Client: Which surface of the target does this minibinder cover?

Consultant: The target is a cyclophilin TM1367-like domain-containing protein, and the site is a patch of strands bordered by loops and a little helix, mixing aromatic, aliphatic and charged side chains. Every structure and binding verdict here comes from computation, not from experiment.

Client: Here is the target sequence: MKITIAIEDEEFAATFTKEFSPKTVEKIVDSLPIESEVMTWGDEVYFDIPVEMEEENAKETVSKGDLGYWPAGRTLCIFYGKTPLSESEENIIPASAVNIVGRIAEPDRLKRIDPKGGERIRVSEWY

And the starting binder, 63 residues long: NKALERRARELEAEIAELIAIVKELRKGERTRESARLEREKRLKLAHAPKELDKVEIAIKKLQ

The predicted pose of the binder on its target:
């Protein structure tokens, strides 16, 4: 499913995929559009979403460009580089396991924008 | 606000300590005890940065 992620005035193309976490993806899609506030942890953006979901094939490592859902925090996460636990961009380590829900285009552009926290973020269906 | 700034510094110190512990545990021999301890520390690390971000956002909004 094609979606738009907007951080302030910067829009990103993204996709939700049901390959790993189909129930989590369904709940997120049912909640669109989502408006929230950016938090950061290294080269990771995350934000509160109105979705409650337990672990669903959760992964302890992720790839650059992954979208993940963090069950304990009830947040959607965007990984665009190293977290503070990561030794490389090839093996990104989130603080806790996440349900993989999709991918974002242009993770290197997101890194160049370098969000600081507090930015408005919106997730919506793409037309 | 001095209370929010103090809380932020406390969280920064806690996060730095947890990261150092987790990285050291991941470098060492994988035993049942080291795996258990890593899991415990990563659970704490999952929540602390979120709290720090909220505190920092709150400080920013007061300025």
């Amino acid at each position: 499913m094609k979606i738009t992620i907007a951080i302030e005035d910067e829009e990103f193309a993204a996709t939700f995929t049901k390959e790993f976490s189909p129930k989590t993806v369904e709940k997120i899609v049912d909640s669109l559009p989502i408006e929230s506030e950016v938090m950061t942890w290294g080269d990771e953006v995350y934000f509160d979403i109105p979705v409650e979901m337990e672990e669903e094939n959760a992964k302890e490592t992720v790839s650059k460009g992954d979208l993940g859902y963090w069950p304990a925090g009830r947040t959607l996460c965007i990984f665009y580089g190293k977290t503070p636990l990561s030794e490389s961009e090839e093996n990104i380590i989130p603080a806790s396991a996440v349900n993989i829900v999709g991918r974002i285009a242009e993770p290197d552009r997101l890194k160049r924008i370098d969000p600081k926290g507090g930015e408005r973020i919106r997730v919506s269906e793409w037309y | 606000n001095k209370a929010l700034e103090r809380r932020a510094r406390e969280l920064e110190a806690e996060i730095a300590e947890l990261i150092a512990i987790v990285k050291e545990l991941r470098k060492g021999e994988r035993t049942r005890e080291s795996a258990r301890l890593e899991r415990e520390k990563r659970l704490k690390l999952a929540h602390a940065p979120k709290e720090l971000d909220k505190v920092e956002i709150a400080i920013k909004k007061l300025q």

Trial 1 makes R39K, H47F and D53S in the binder's second helix. What happens?

Consultant: The start has no reliable pose, so the old residues have no contacts to describe. The variant is more likely to bind, by the model, and becomes the reference, the best design so far and the base for further substitutions. Binder F47 rests against target W70 and A72, S53 meets target M39 and hydrogen-bonds to the T40 backbone, and K39 finds no lasting partner. Adding a nonpolar ring and removing a charge may both help, but neither is isolated.

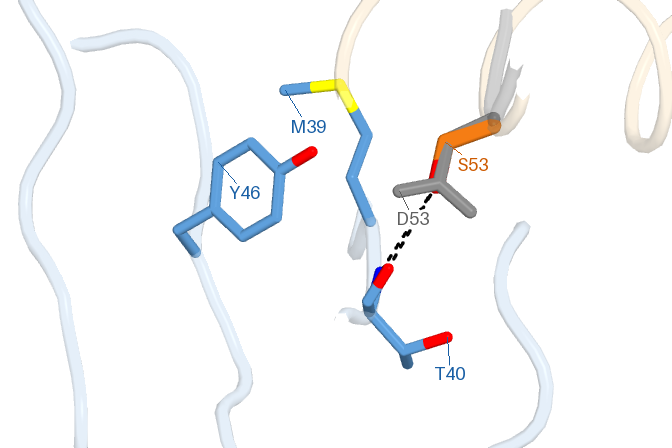
D53S beside target M39, T40 and Y46, with the old side chain gray, the new one orange and target residues blue. Dashes in these pictures mark polar contacts in a single prediction; the discussion ignores those that don't recur across predictions.

Client: What about A46V, P49F and K50Q in trial 2?

Consultant: Binder A46 touches target W70, and P49 touches target W41. Binder K50 lies against target M39 and Y46, forms a salt bridge with D48, and hydrogen-bonds to Y46 and G73. The result is a predicted loss, with no dependable pose. Crowding or the missing charge could be responsible.

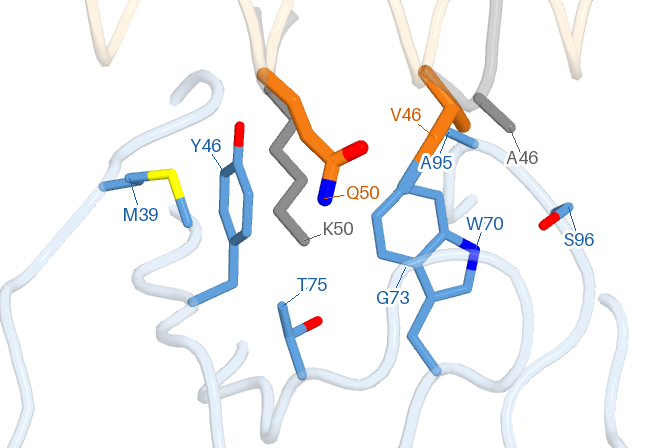
K50Q and A46V, with target residues including M39, Y46 and W70.

Client: Trial 3 combines K23N, L45F and K50R.

Consultant: Binder K23, in the first helix, touches target L85 and hydrogen-bonds to the P84 backbone. L45 sits against target W41 and L85, and K50 pairs with target D48. The predicted effect is strongly negative, and the binder can no longer be placed reliably. Arginine preserves the charge at 50, so that alone cannot rescue this combination.

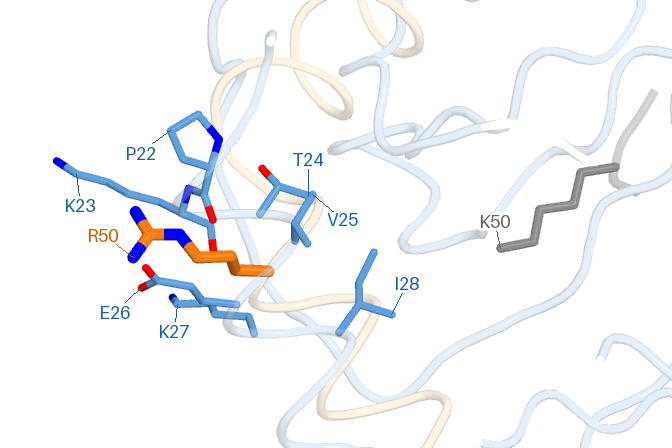
K50R, with the variant laid onto the earlier pose and target residues P22 through I28 drawn.

Client: Trial 4 makes only A46I, where the alanine meets target W70.

Consultant: That is a large predicted loss, leaving no trustworthy pose. Alanine probably fits a tight space against the tryptophan, where a branched side chain would push the helix away.

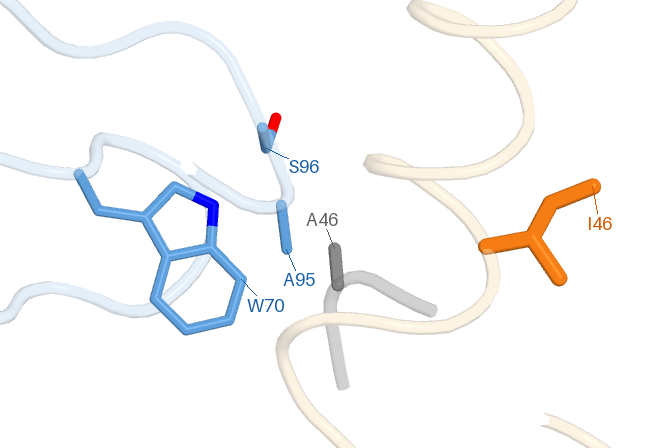
A46I laid onto the earlier pose, near target W70, A95 and S96.

Client: How do K41Y and K61R fare in trial 5?

Consultant: Binder K41 has no consistent partner, while K61 forms a salt bridge with target E37. The predicted effect is positive, and both substitutions enter the reference. Y41 also lacks a partner and R61 keeps the bridge, so the contacts don't explain the improvement.

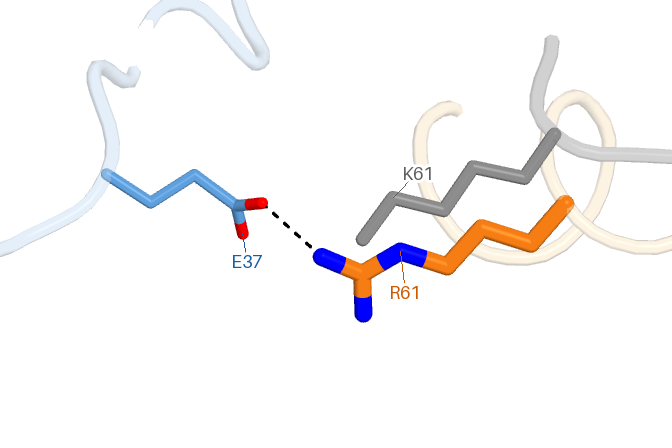
K61R beside target E37.

Client: Trial 6 is K50N alone, replacing the lysine that reaches target M39, Y46, D48 and G73.

Consultant: By the model, this design is less likely to bind. N50 keeps the backbone hydrogen bond to target Y46 and touches Y46 and W70, but gives up M39, D48 and G73. Asparagine seems to lack both the reach and the charge this spot favors.

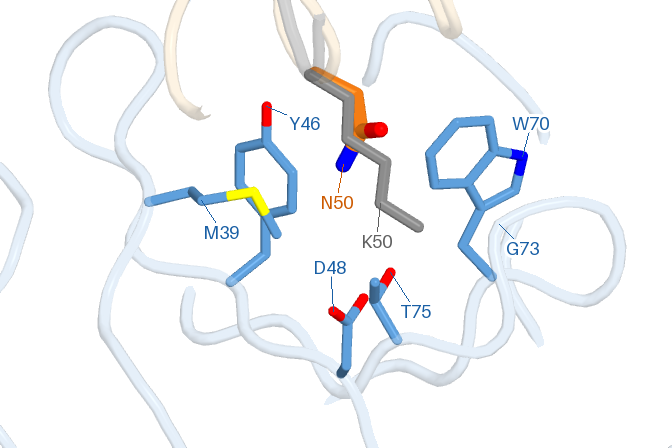
K50N among target M39, Y46, D48, W70, G73 and T75.

Client: In trial 7, P49L replaces the proline lying against target W41.

Consultant: It brings a predicted gain and is carried forward. L49 still touches target W41, and its backbone now hydrogen-bonds to target Y46. Elsewhere, binder R26 reaches target I93, L45 reaches target A95, and K39 pairs with target E55, although K23 loses a salt bridge to target E87. Proline disrupts helical hydrogen bonding, so removing it may let the helix settle better.

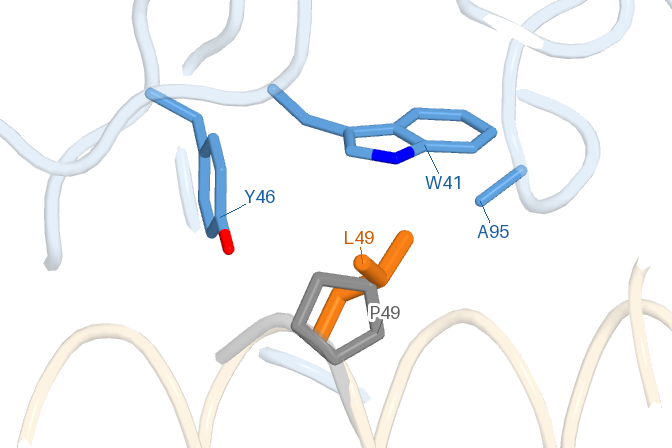
P49L with target W41, Y46 and A95.

Client: And K23V, L45E and A46Y in trial 8?

Consultant: Binder K23 contacts target P84 and L85, L45 contacts target W41, L85 and A95, and A46 contacts target W70 and A95. The variant is far less likely to bind, by the model. The pose shifts, and although the new tyrosine touches target W70, V23 and E45 hold nothing steadily. Binder V22, R26 and K39 also lose their partners. A charge in a nonpolar patch and extra bulk at 46 are both plausible causes.

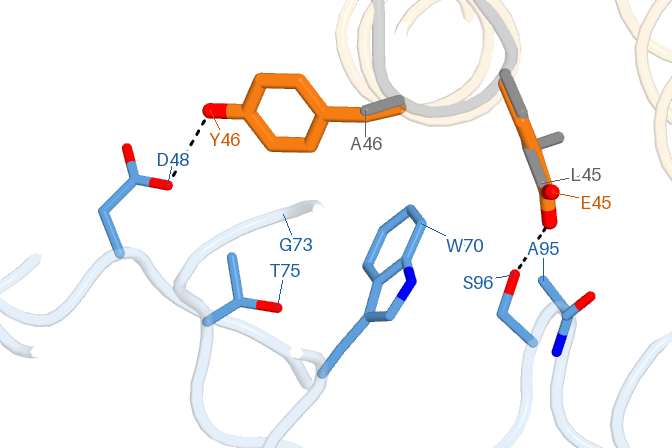
A46Y and L45E, with the old binder laid onto the new pose, near target D48, W70 and A95.

Client: Trial 9 brings F47M, L49F and K50V.

Consultant: Binder F47 leans on target W70 and A72, L49 meets target W41 and Y46, and K50 has its network around target D48. The predicted loss is large. F49 keeps the leucine's contacts, but M47 retains only target W70, V50 retains only packing against target Y46 and W70, and L45 lets go of target A95. Losing the lysine probably contributes, given K50N.

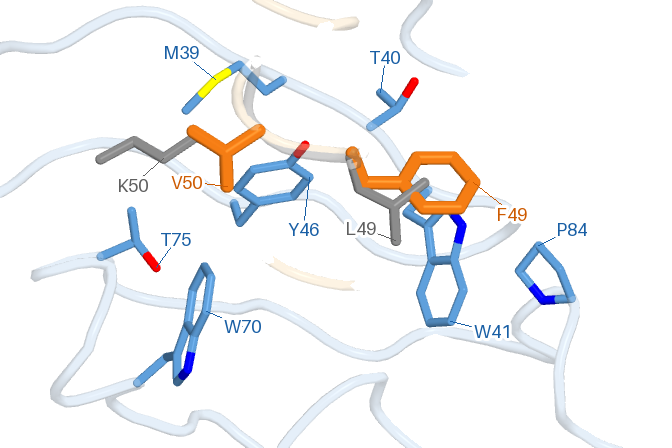
K50V and L49F, with target residues including M39, W41, Y46 and W70.

Client: What do I19L, L49V and K54E do in trial 10?

Consultant: Binder I19 and L49 both touch target W41, while K54 touches target M39 and pairs with D48. The predicted effect is positive, so all three join the reference. L19 moves to target P84 and L85, V49 keeps the leucine's contacts, and E54 sits near the like-charged target D48. Binder K50 gains target T75 but loses its hydrogen bonds to Y46 and G73, and L45 loses target A95. These contacts offer no clear explanation.

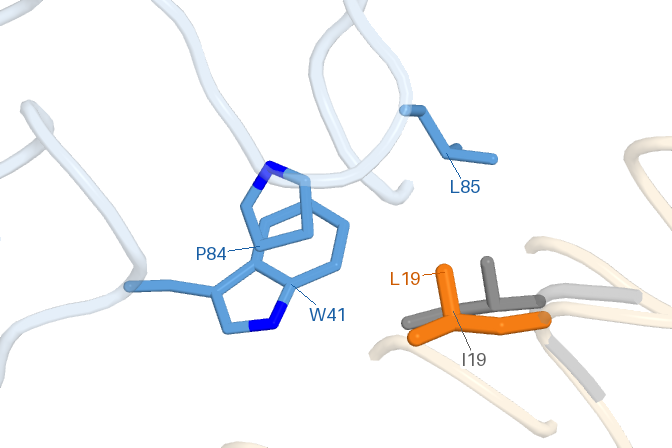
I19L beside target W41, P84 and L85.

Client: Trial 11 makes K23A, K39E and L43P.

Consultant: Binder K23 holds target P84 and L85, K39 pairs with target E55, and L43 only grazes target W70, A72 and S96. This one is a predicted loss. A23 just brushes target L85, and neither E39 nor P43 has a stable contact. The shortened side chain, the reversed charge and a proline within the helix could each cost something.

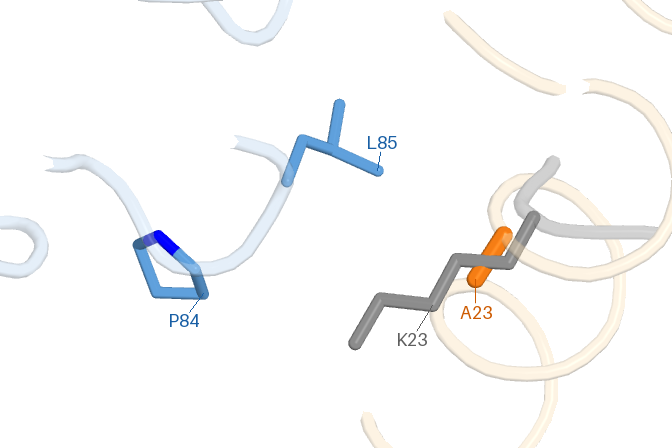
K23A next to target P84 and L85.

Client: What about R42M with K50M in trial 12?

Consultant: Binder R42 forms a salt bridge with target E60 and hydrogen-bonds to the backbones of E60, P94 and A95. K50 pairs with target D48 amid M39, Y46, W70 and T75. By the model, the variant is much less likely to bind, and no convincing pose emerges. Methionine is long but cannot form salt bridges, which suggests that the charged tip matters at one or both positions.

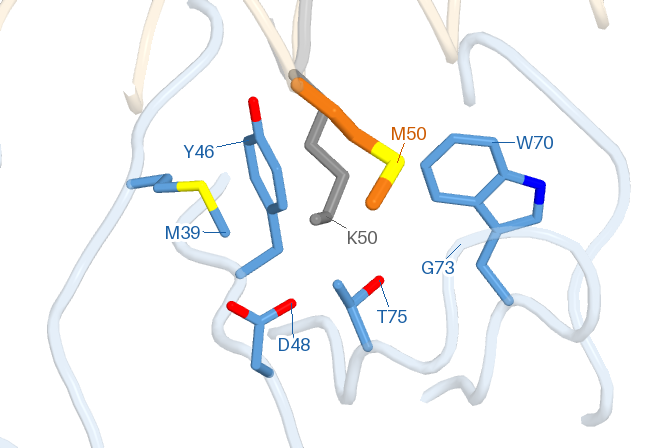
K50M, with target residues including M39, Y46, D48 and W70.

Client: Trial 13 combines F47W, V49L and I57Y.

Consultant: Binder F47 touches target W70 and A72, V49 meets target W41 and Y46, and I57 rests on target G118. The predicted effect is sharply negative. W47 and K50 both add target G73, but L49 lacks the hydrogen bond to target Y46, and Y57 moves onto target E37. Binder R61 loses its bridge to E37, and K60 its hydrogen bond to target G117. Leucine is accepted at 49 in trial 7, so the larger aromatics are the likelier culprits.

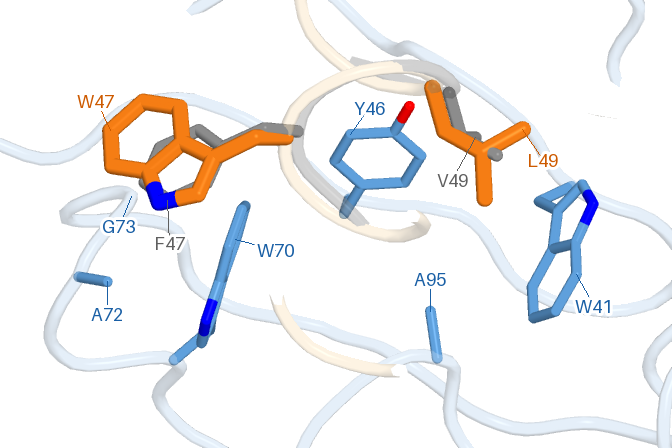
F47W and V49L near target W41, Y46, W70 and A72.

Client: Trial 14 is L43E, at a leucine that only skims target W70, A72 and S96.

Consultant: The prediction is essentially unchanged, and the reference keeps leucine. E43 makes glancing contact with target A72, A95 and S96. This position probably lies at the rim, where a charge can stay in water.

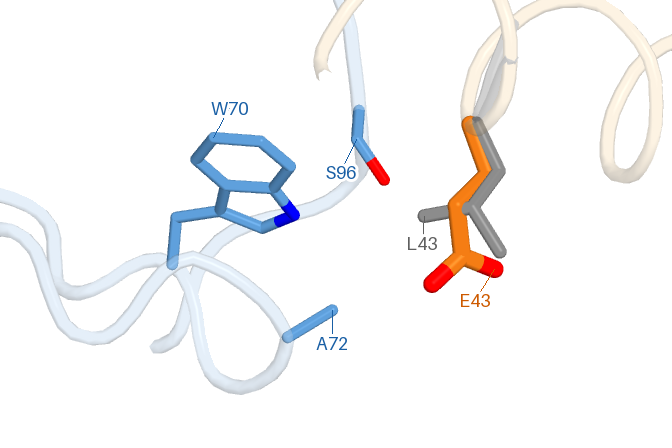
L43E with target W70, A72 and S96.

Client: Trial 15 makes V49I. The valine touches target W41, and its backbone hydrogen-bonds to target Y46.

Consultant: The predicted effect is about neutral, so valine stays. I49 makes the same contacts, suggesting that the extra carbon fits but adds little.

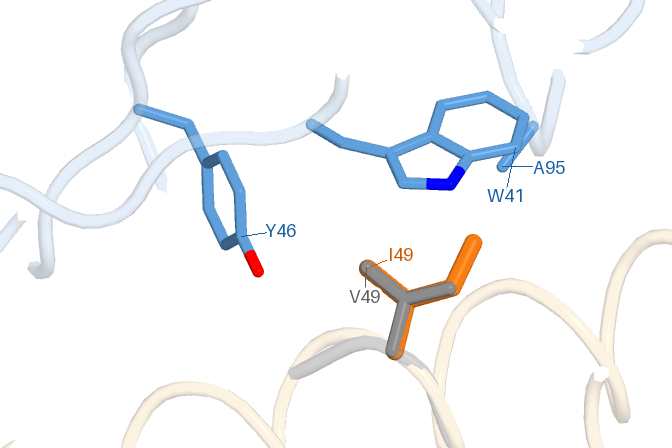
V49I beside target W41, Y46 and A95.

Client: In trial 16, I57K replaces the isoleucine resting on target G118.

Consultant: That gives a predicted loss. K57 leaves target G118, lies against E37 and M39, and forms a salt bridge with E37. An exposed ion pair may not repay the lost nonpolar fit, especially as binder R61 already pairs with that glutamate in the reference.

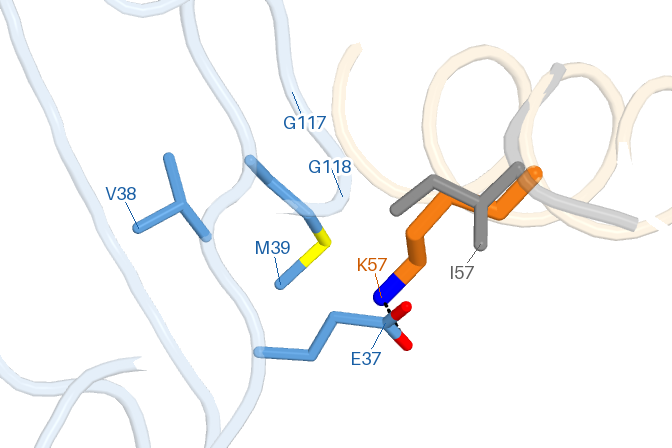
I57K among target E37, V38, M39, G117 and G118.

Client: Trial 17 makes L19I, restoring the starting residue where leucine touches target P84 and L85.

Consultant: The design is more likely to bind, by the model, and becomes the reference. I19 touches target W41 and L85, while binder L45 regains target A95 and V49 adds packing against target Y46. Isoleucine seems to fit the cluster around W41 better. This also hints that trial 10 owes its predicted gain to L49V, K54E or both.

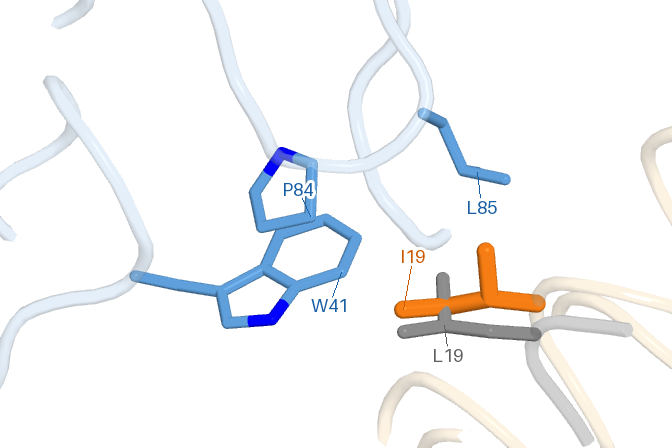
L19I with target W41, P84 and L85.

Client: Which design is best overall?

Consultant: The one from trial 17, which has a confidently modelled interface and is a large predicted gain over the start. It carries R39K, K41Y, H47F, P49V, D53S, K54E and K61R.

Its sequence is: NKALERRARELEAEIAELIAIVKELRKGERTRESARLEKEYRLKLAFAVKELSEVEIAIKRLQ

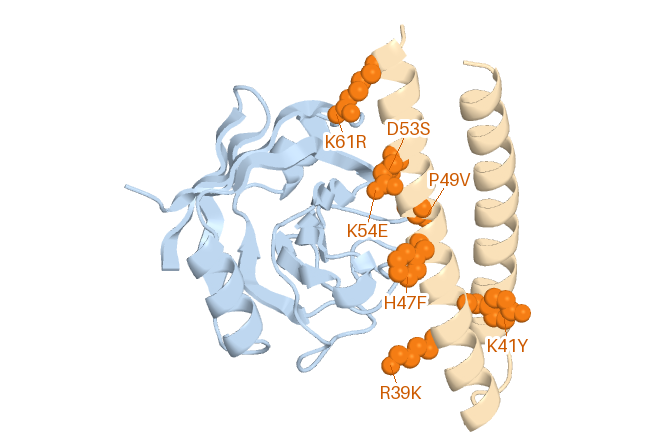
The whole final complex, with the target pale blue, the binder pale orange and side chains that differ from the start as orange spheres.

Client: So what does this target want from a binder?

Consultant: The predictions favor a helix lying close against target W41, Y46 and W70. The clearest evidence, from single substitutions in the binder, supports a small alanine at 46, a lysine at 50 reaching target D48, and isoleucines at 19 and 57. At 49, leucine is favored over proline, and valine and isoleucine do about equally well.

Other preferences rest on modelled contacts and combined substitutions. Binder L45 and F47 supply nonpolar packing, S53 hydrogen-bonds to target Y46, and V22, K23 and R26 cover target L85 and I93. Around them, binder K39, R42 and R61 offer positive charges to target E55, E60 and E37 respectively, while binder K60 hydrogen-bonds to the target backbone at K116 and G117. Binder position 43 tolerates glutamate.

The predictions argue against bulk at binder position 46, replacing K50, or putting lysine at 57. Less certainly, they disfavor an acid at 39 or 45, losing R42, proline at 43 and larger aromatics at 47 and 57.